The target is ThiS from Dyella, a small sulfur carrier protein of thiamine biosynthesis. The site is a patch of strands and adjoining loops, and the binder is a nanobody, numbered sequentially along its chain.

Target sequence: MGGRARRCRCIARRRAGRCLRQRPSGRVPALRECPMKVRINLFGALRDADASGYIELEVPEPCTIGELRELLRDHLRTYAPHISVGLVQRSAFASNDEILHNHRLLPEHGQIAILPPVSGG

Starting nanobody: QVQLAESGGGLVQPGGSLRLSCSASGGFDGILLTGWYRQAPGKQRELVASIFSNGGGATNYADSVKGRFTISRDNVEKRVYLEMNNLKPEDTAVYYCNALYDYRFYWGQGTQVTVSS

Predicted starting complex, target first:
């Protein structure tokens, strides 16, 4: 792990309940030890969650869209409690060229959009 | 439905500049994300730059074009532009725009950019 911002190096200083599974004894568990930054661009009603128009989170690498959805819900519960949990659950995630369902992995470049329900909604 | 059209491609010498334009046949205001991609012969299509329509207008660039290319969105002219400066032979490719509209991605037909002496 000689890399820098681009190398995945999750250090034990992260708590054992987060992206680490081992005790914080200096050991780095498997692939889920390396946090990455993800930028979630907000649209529609979700823009009210952050005046900047996006939310940045540190997530394990790899991270599924389903896991990201739960981390976002946890974030909003603390920092934007006026946003309905149901809204996040009904929203879709998109990369630069496709809609990403819950089982898919986050793009490596760390940018994604969250799209609230349209029409009927 | 949205139909995208690229324009502005051509032949240019190394170090030159081109400005690509992506227009939509309708629904421009509903486009949430636009990207420019390129595909060189024998290579996979790659993202060059993207821009979100949200208030932040966040952009993303491939490492190979940072500092040389600029993506922008013009809400008056209803176009997304890719301004390409200091062009290199390795920038030679067909350039495509895409757009996220109504939970779907739409693609243009492409415009050729050739950088050659």
């Amino acid at each position: 792990m000689g890399g820098r911002a681009r190398r995945c190096r999750c250090i034990a200083r992260r708590r054992a309940g987060r992206c680490l599974r081992q005790r914080p004894s200096g050991r780095v568990p498997a692939l889920r030890e390396c946090p990455m930054k993800v930028r979630i661009n907000l649209f529609g009603a979700l823009r009210d969650a952050d005046a900047s128009g996006y939310i940045e989170l540190e997530v394990p690498e790899p991270c599924t869209i389903g896991e990201l959805r739960e981390l976002l819900r946890d974030h909003l519960r603390t920092y934007a409690p006026h946003i309905s949990v149901g809204l996040v659950q009904r929203s879709a995630f998109a990369s630069n060229d496709e809609i990403l369902h819950n089982h898919r992995l986050l793009p490596e470049h760390g940018q994604i959009a969250i799209l609230p329900p349209v029409s009927g909604g | 439905q949205v139909q995208l059209a690229e324009s502005g491609g051509g032949l240019v010498q190394p170090g030159g500049s081109l400005r690509l334009s992506c227009s939509a046949s309708g629904g421009f205001d509903g486009i949430l994300l636009t990207g420019w991609y390129r595909q060189a012969p024998g290579k996979q299509r790659e993202l060059v730059a993207s821009i979100f329509s949200n208030g932040g207008g966040a952009t993303n660039y491939a490492d190979s074009v940072k500092g040389r290319f600029t993506i922008s969105r013009d809400n008056v002219e209803k176009r997304v532009y890719l301004e390409m400066n200091n062009l290199k032979p390795e920038d030679t490719a067909v350039y495509y725009c895409n757009a996220l509209y109504d939970y779907r991605f739409y693609w243009g037909q492409g415009t050729q950019v050739t950088v050659s002496s």

In the starting design, CDR2 lies against the target's Asn41, Phe43 and Ala113, while CDR3 reaches Ala92, Leu115 and the stretch from Asn96 to Glu98. Each trial makes substitutions in the nanobody and is compared with the reference, the best design up to that point. All structures and binding effects here are computed, not measured, and could be mistaken.

True or false: changing phenylalanine 105 to serine would cost the binder some of its binding. True, binding is predicted to drop. This CDR3 ring rests against the target's Asn96, Asp97 and Glu98, and with serine the nanobody has no reliable placement. Even a polar stretch offers surface for a ring to cover, and serine is probably too small to cover it.

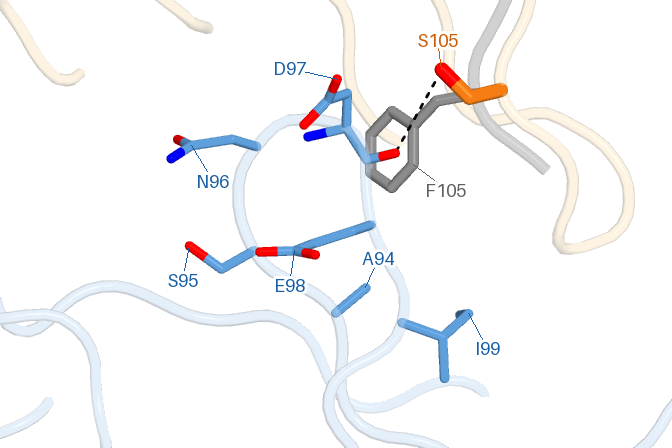
Phenylalanine 105 to serine beside target Asn96, Asp97 and Glu98, with the old side chain in gray, the new one in orange and the target's residues in blue. Throughout, dashed lines are the polar contacts of just the one model drawn; the description keeps to bonds found in a majority of the models.

How is the favourability of binding affected by changing leucine 33 to valine and tyrosine 103 to lysine? It is predicted to go down. Leu33 in CDR1 touches the target's Asn96. Tyr103 in CDR3 lies against target Ala92, Leu115 and Val118 and hydrogen bonds to the backbone of Leu115 and Pro116. The variant's position is uncertain. Lysine seems ill suited to that nonpolar patch, but valine may share the blame.

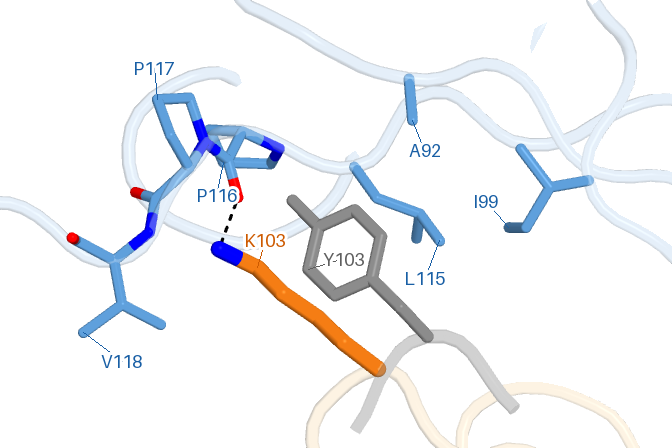
Tyrosine 103 to lysine, with target Ala92, Leu115, Pro116 and Val118.

If we changed alanine 58 to glutamate and tyrosine 103 to phenylalanine, would you expect a stronger or weaker binder? Weaker, by prediction. Ala58 in CDR2 only grazes the target's Arg39 and Asn41. Glutamate might in principle pair with that arginine, but no dependable complex emerges to show it. Phenylalanine also removes the hydroxyl at 103, and the two effects cannot be separated here.

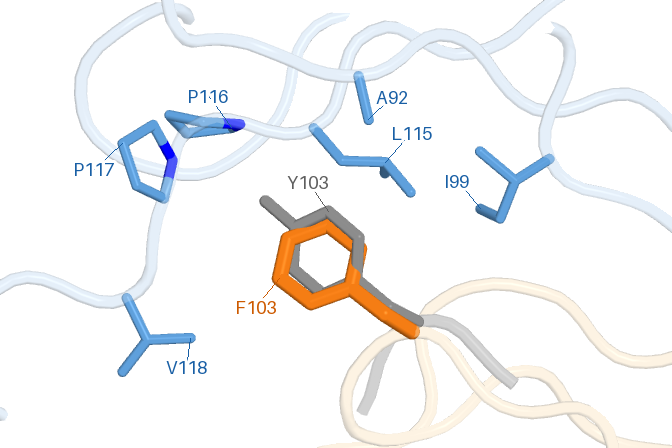
Tyrosine 103 to phenylalanine, with target Ala92, Leu115, Pro116 and Val118.

Is binding lost on changing asparagine 54 to tyrosine? Yes, predicted binding declines. Asn54 in CDR2 sits against the target's Phe43, so a second ring might seem a natural partner. Yet the variant finds no settled position, which suggests that this spot suits a compact side chain.

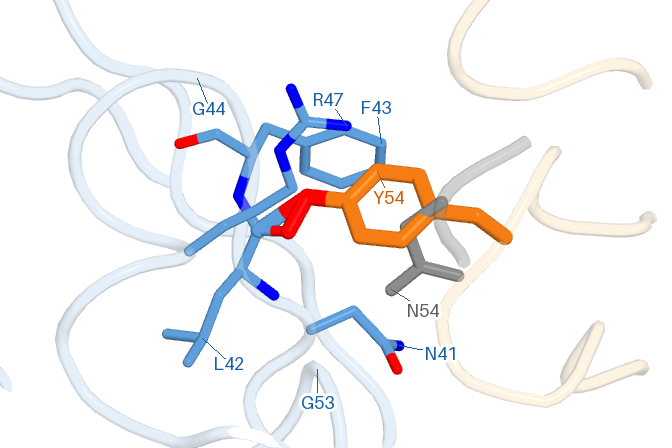
Asparagine 54 to tyrosine, near target Asn41, Phe43 and Gly53.

Could you say whether phenylalanine 52 to glutamine is a favourable change? No, it is predicted to be unfavourable. Phe52 in CDR2 spans the target's Asn41, Phe43 and Ala113, and with glutamine the binding arrangement becomes doubtful. A flexible amide is probably a poor replacement for a broad nonpolar face.

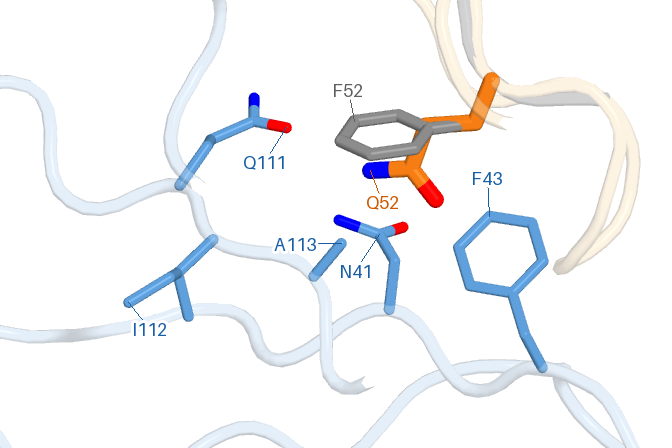
Phenylalanine 52 to glutamine, overlaid on the reference pose, with target Asn41, Phe43 and Ala113.

True or false: changing serine 50 to aspartate would weaken binding. True, according to the prediction. Ser50 in CDR2 hydrogen bonds to the target's Asn96, whereas the aspartate variant cannot be placed with confidence. Aspartate can accept a hydrogen bond too, but its charge may be costly to bury.

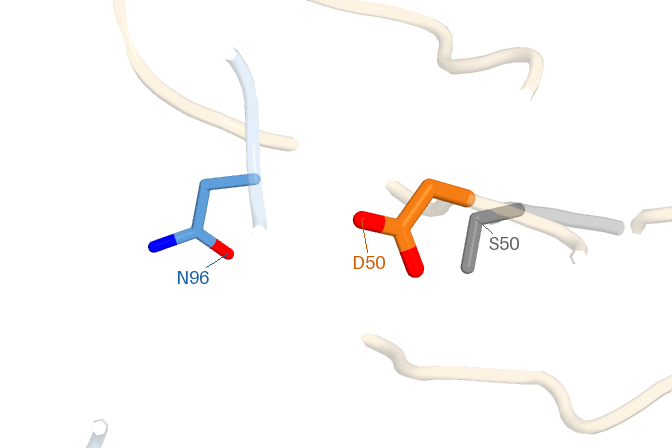
Serine 50 to aspartate, beside target Asn96.

What happens to the favourability of binding when we change leucine 33 to arginine? The computed favourability falls. Leucine rests on the target's Asn96, and although the acidic Asp97 is next door, arginine yields no trustworthy complex. Its length and charge may be hard to accommodate here.

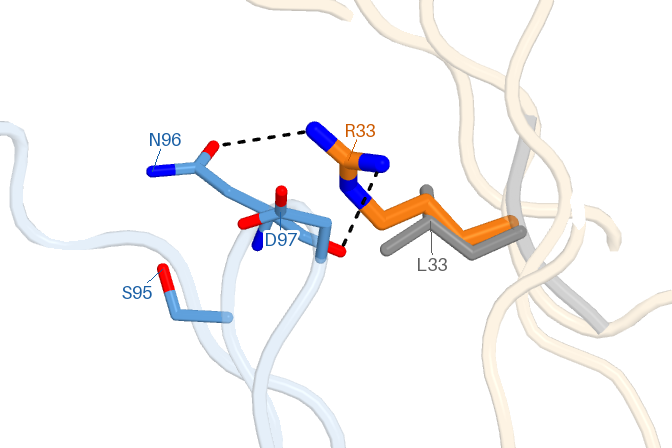
Leucine 33 to arginine, with target Ser95, Asn96 and Asp97.

Would changing phenylalanine 52 to tyrosine and asparagine 54 to phenylalanine give a stronger or weaker binder? A weaker one is predicted. Both original residues touch the target's Phe43, and the new pair leaves the docking unresolved. Crowding is plausible, since a ring at 54 has already fared poorly, so we cannot judge tyrosine at 52 by itself.

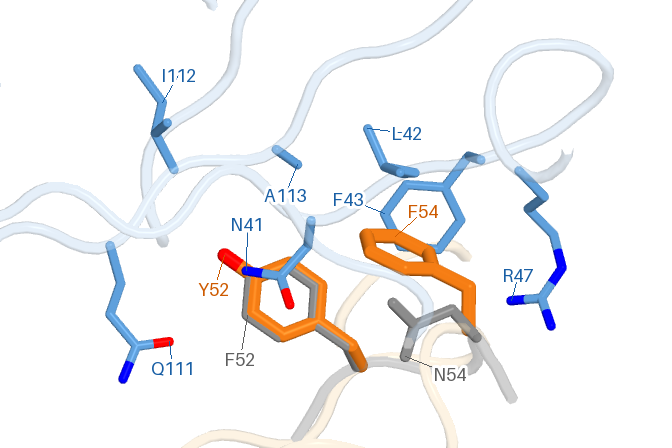
Phenylalanine 52 to tyrosine and asparagine 54 to phenylalanine, overlaid on the reference pose, with target Asn41, Phe43 and Ala113.

Do we lose binding by changing asparagine 98 to glutamine? Yes, modelled binding declines. Asn98 in CDR3 hydrogen bonds to the backbone of the target's Asn96. Glutamine carries the same amide one carbon farther out, yet gives no clear placement. The extra length may be more than this space allows.

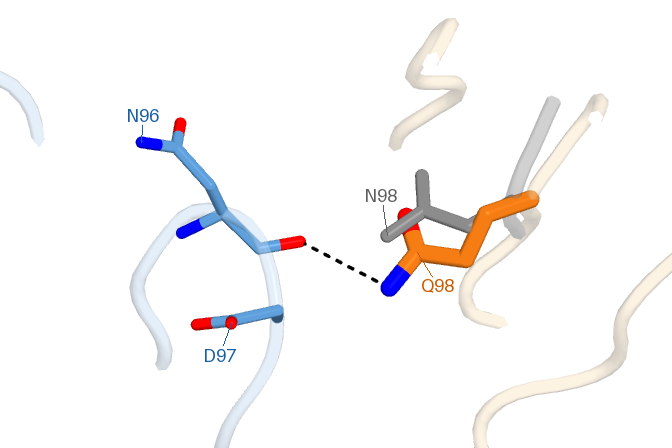
Asparagine 98 to glutamine, beside target Asn96 and Asp97.

Is glycine 55 to leucine a favourable change for binding? Yes, it is predicted to be favourable. Neither residue makes a lasting contact with the target at this stage. The difference appears next door in CDR2, where Asn54 now lies against the target's Asn41 and hydrogen bonds to it. Replacing a flexible glycine may steady the loop in a useful shape. The design with Leu55 becomes the reference.

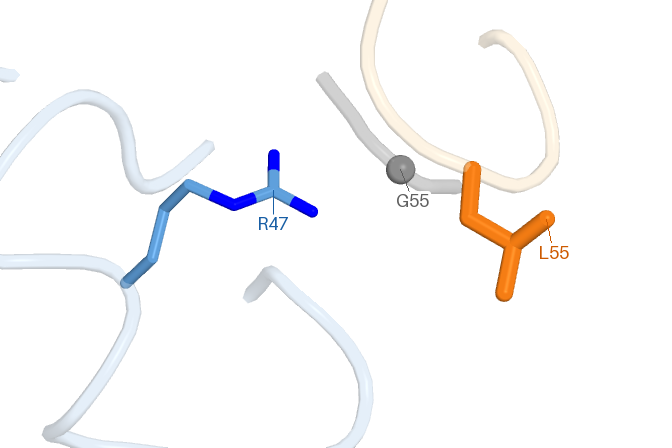
Glycine 55 to leucine, with target Arg47.

True or false: changing asparagine 54 to phenylalanine would cost some binding. True, and the predicted loss is large. Asn54 now hydrogen bonds to the target's Asn41 as well as touching Phe43. Phenylalanine cannot make that bond, and the variant has no convincing position. As with tyrosine, bulk may be part of the trouble.

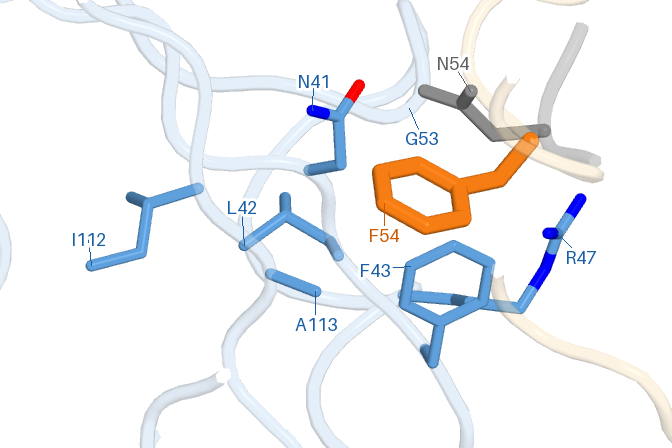
Asparagine 54 to phenylalanine, overlaid on the reference pose, with target Asn41, Phe43 and Gly53.

How does the favourability of binding respond to changing serine 53 to phenylalanine? It is predicted to go up. Both side chains merely brush the target's Phe43, so direct contact does not explain the gain. Farther away, the hydrogen bond from the nanobody's Asn98 to the backbone of target Asn96 reappears, perhaps through a small shift in seating. Phe53 joins Leu55 in the reference.

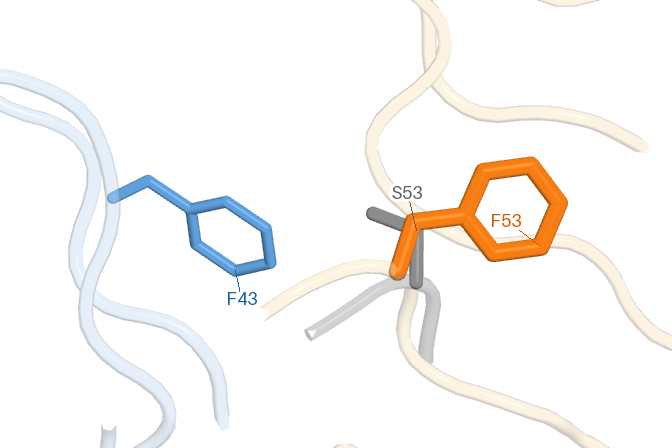
Serine 53 to phenylalanine, beside target Phe43.

If we changed phenylalanine 52 to arginine and asparagine 98 to tyrosine, would you call the result stronger or weaker? Much weaker, in the prediction. Phe52 by now covers the target's Asn41, Phe43, Gln111, Ile112 and Ala113, and Asn98 bonds to the backbone of target Asn96. Charge replaces a ring at one position and bulk replaces a small amide at the other. Either could explain why no credible complex is found.

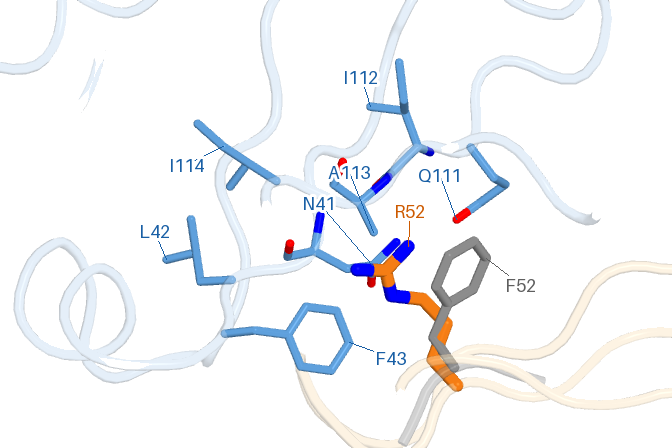
Phenylalanine 52 to arginine, overlaid on the reference pose, with target Asn41, Phe43, Gln111, Ile112 and Ala113.

Is binding lost on changing leucine 33 to threonine and tyrosine 103 to phenylalanine? No, predicted binding is about the same. Threonine gives up leucine's contact with the target's Asn96. Phenylalanine stays on target Ala92 and Leu115, but loses Val118 and the hydrogen bond to the backbone of Pro116. The ring therefore seems to matter more than its hydroxyl. This also casts suspicion on Glu58 in the earlier pairing, though the reference has changed since then. Neither substitution is carried forward.

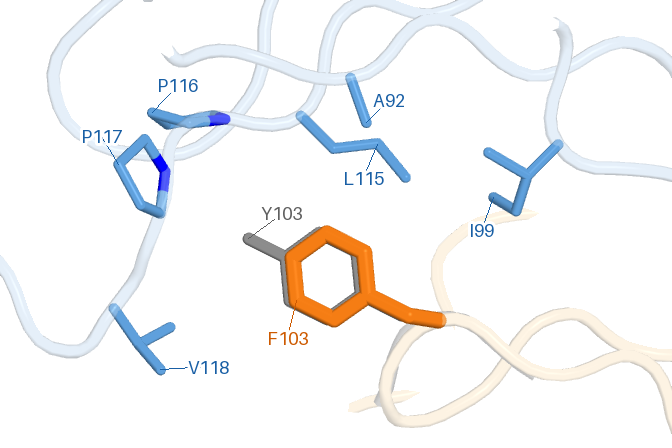
Tyrosine 103 to phenylalanine, with target Ala92, Leu115, Pro116 and Val118.

Would you say that tyrosine 103 to isoleucine favours binding? No, it is computed to be unfavourable. Tyrosine lies across the target's Ala92, Leu115 and Val118 and bonds to the backbone of Pro116, while isoleucine only skims Ile99 and Leu115. Being nonpolar is apparently not enough without the reach of a ring.

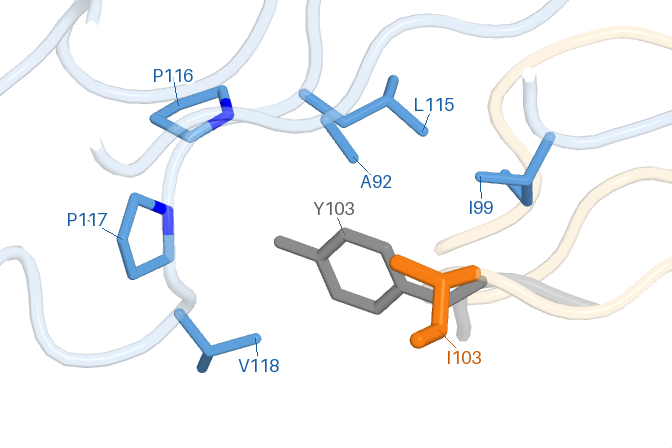
Tyrosine 103 to isoleucine, with target Ala92, Ile99, Leu115 and Val118.

True or false: changing asparagine 54 to lysine and tyrosine 103 to valine would reduce binding. True, with a steep predicted drop. Asn54 hydrogen bonds to the target's Asn41 and the backbone of its Gly53, while Tyr103 covers the patch around target Leu115. With both replaced, the nanobody's position is unclear. Both positions have been sensitive alone, so neither can take all the blame.

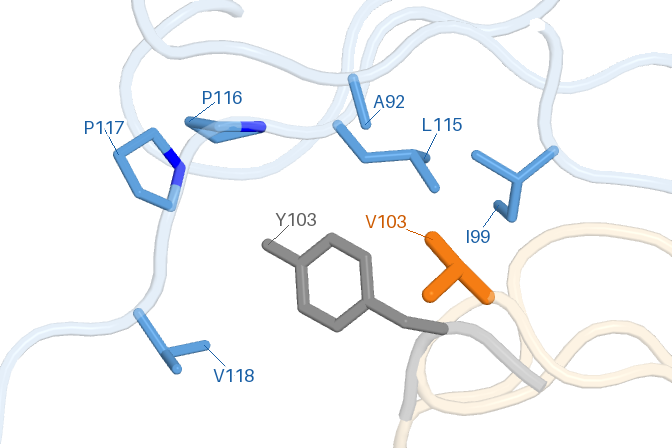
Tyrosine 103 to valine, overlaid on the reference pose, with target Ala92, Leu115, Pro116 and Val118.

How is the favourability of binding affected by changing tyrosine 103 to leucine? It is predicted to fall sharply. Leucine keeps the target's Leu115 but loses Ala92, Val118 and the bond to Pro116. The nanobody's Ser50 also loses its hydrogen bond to target Asn96. This again points to a need for a ring, although the contacts do not clearly explain why leucine fares worse than isoleucine.

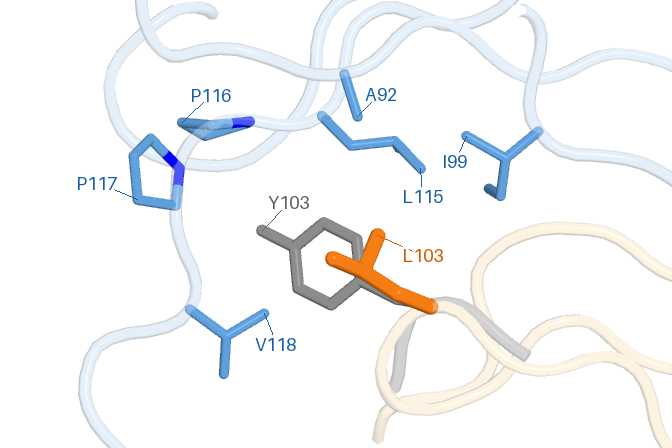
Tyrosine 103 to leucine, with target Ala92, Leu115, Pro116 and Val118.

If we changed leucine 32 to alanine and alanine 58 to methionine, would you expect a stronger or weaker binder? Stronger, by prediction. Ala32 in CDR1 still touches the target's Phe43. Met58 lies against target Arg39 and Gln111, which alanine scarcely reached. Elsewhere, the nanobody's Leu33 moves from target Asn96 to Ser95, its Leu47 and Ser50 let go of Asn96, and its Tyr37 gains a hydrogen bond to the backbone of Asp97. Methionine may fill a gap while alanine lets the nanobody settle differently, but neither is tested alone. Both enter the reference.

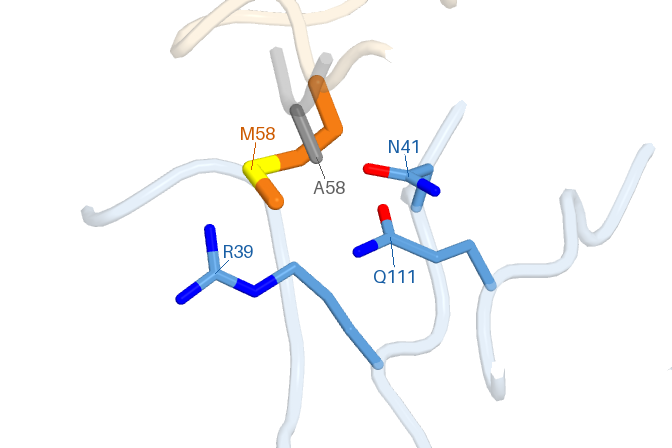
Alanine 58 to methionine, with target Arg39, Asn41 and Gln111.

That design is the best overall, carrying leucine 32 to alanine, serine 53 to phenylalanine, glycine 55 to leucine and alanine 58 to methionine. It is predicted to bind far better than the start, with moderate confidence in its modelled interface.

Final nanobody: QVQLAESGGGLVQPGGSLRLSCSASGGFDGIALTGWYRQAPGKQRELVASIFFNLGGMTNYADSVKGRFTISRDNVEKRVYLEMNNLKPEDTAVYYCNALYDYRFYWGQGTQVTVSS

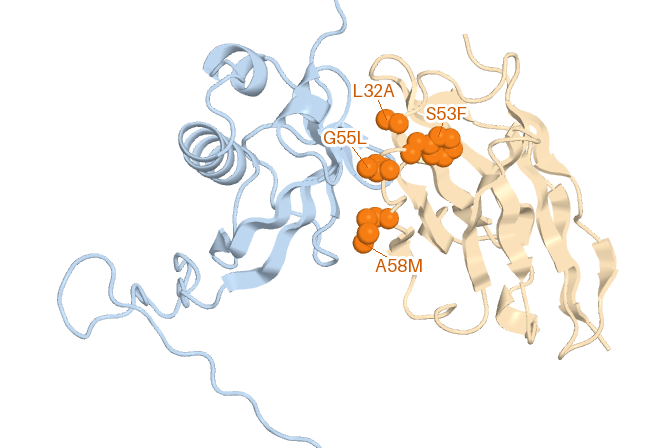
The whole final complex, with the target in pale blue, the binder in pale orange and the side chains that differ from the start as orange spheres.

So what does this target want from a binder? The predictions favour aromatic rings at three nanobody positions: 52 over the target's Asn41, Gln111, Ile112 and Ala113, 103 over its Ala92 and Leu115, and 105 along its Asn96 to Glu98. They also favour a compact asparagine at 54, bonding to target Asn41 and the Gly53 backbone. In the final model, the framework's Tyr37 adds bonds to the backbone of target Asn96 and Asp97.

Around these anchors, the predictions favour leucine at 55, which ends up touching target Ser52, phenylalanine at 53, and methionine at 58 together with alanine at 32. They argue against rings at 54, aliphatic side chains at 103, and glutamine at 52 or serine at 105. They also discourage arginine at 33, aspartate at 50 and a longer amide at 98, all close to target Asn96. Every variant that introduces a charge is predicted to bind worse, though several carry a second substitution, so neutral side chains that fit the surface look like the better choice.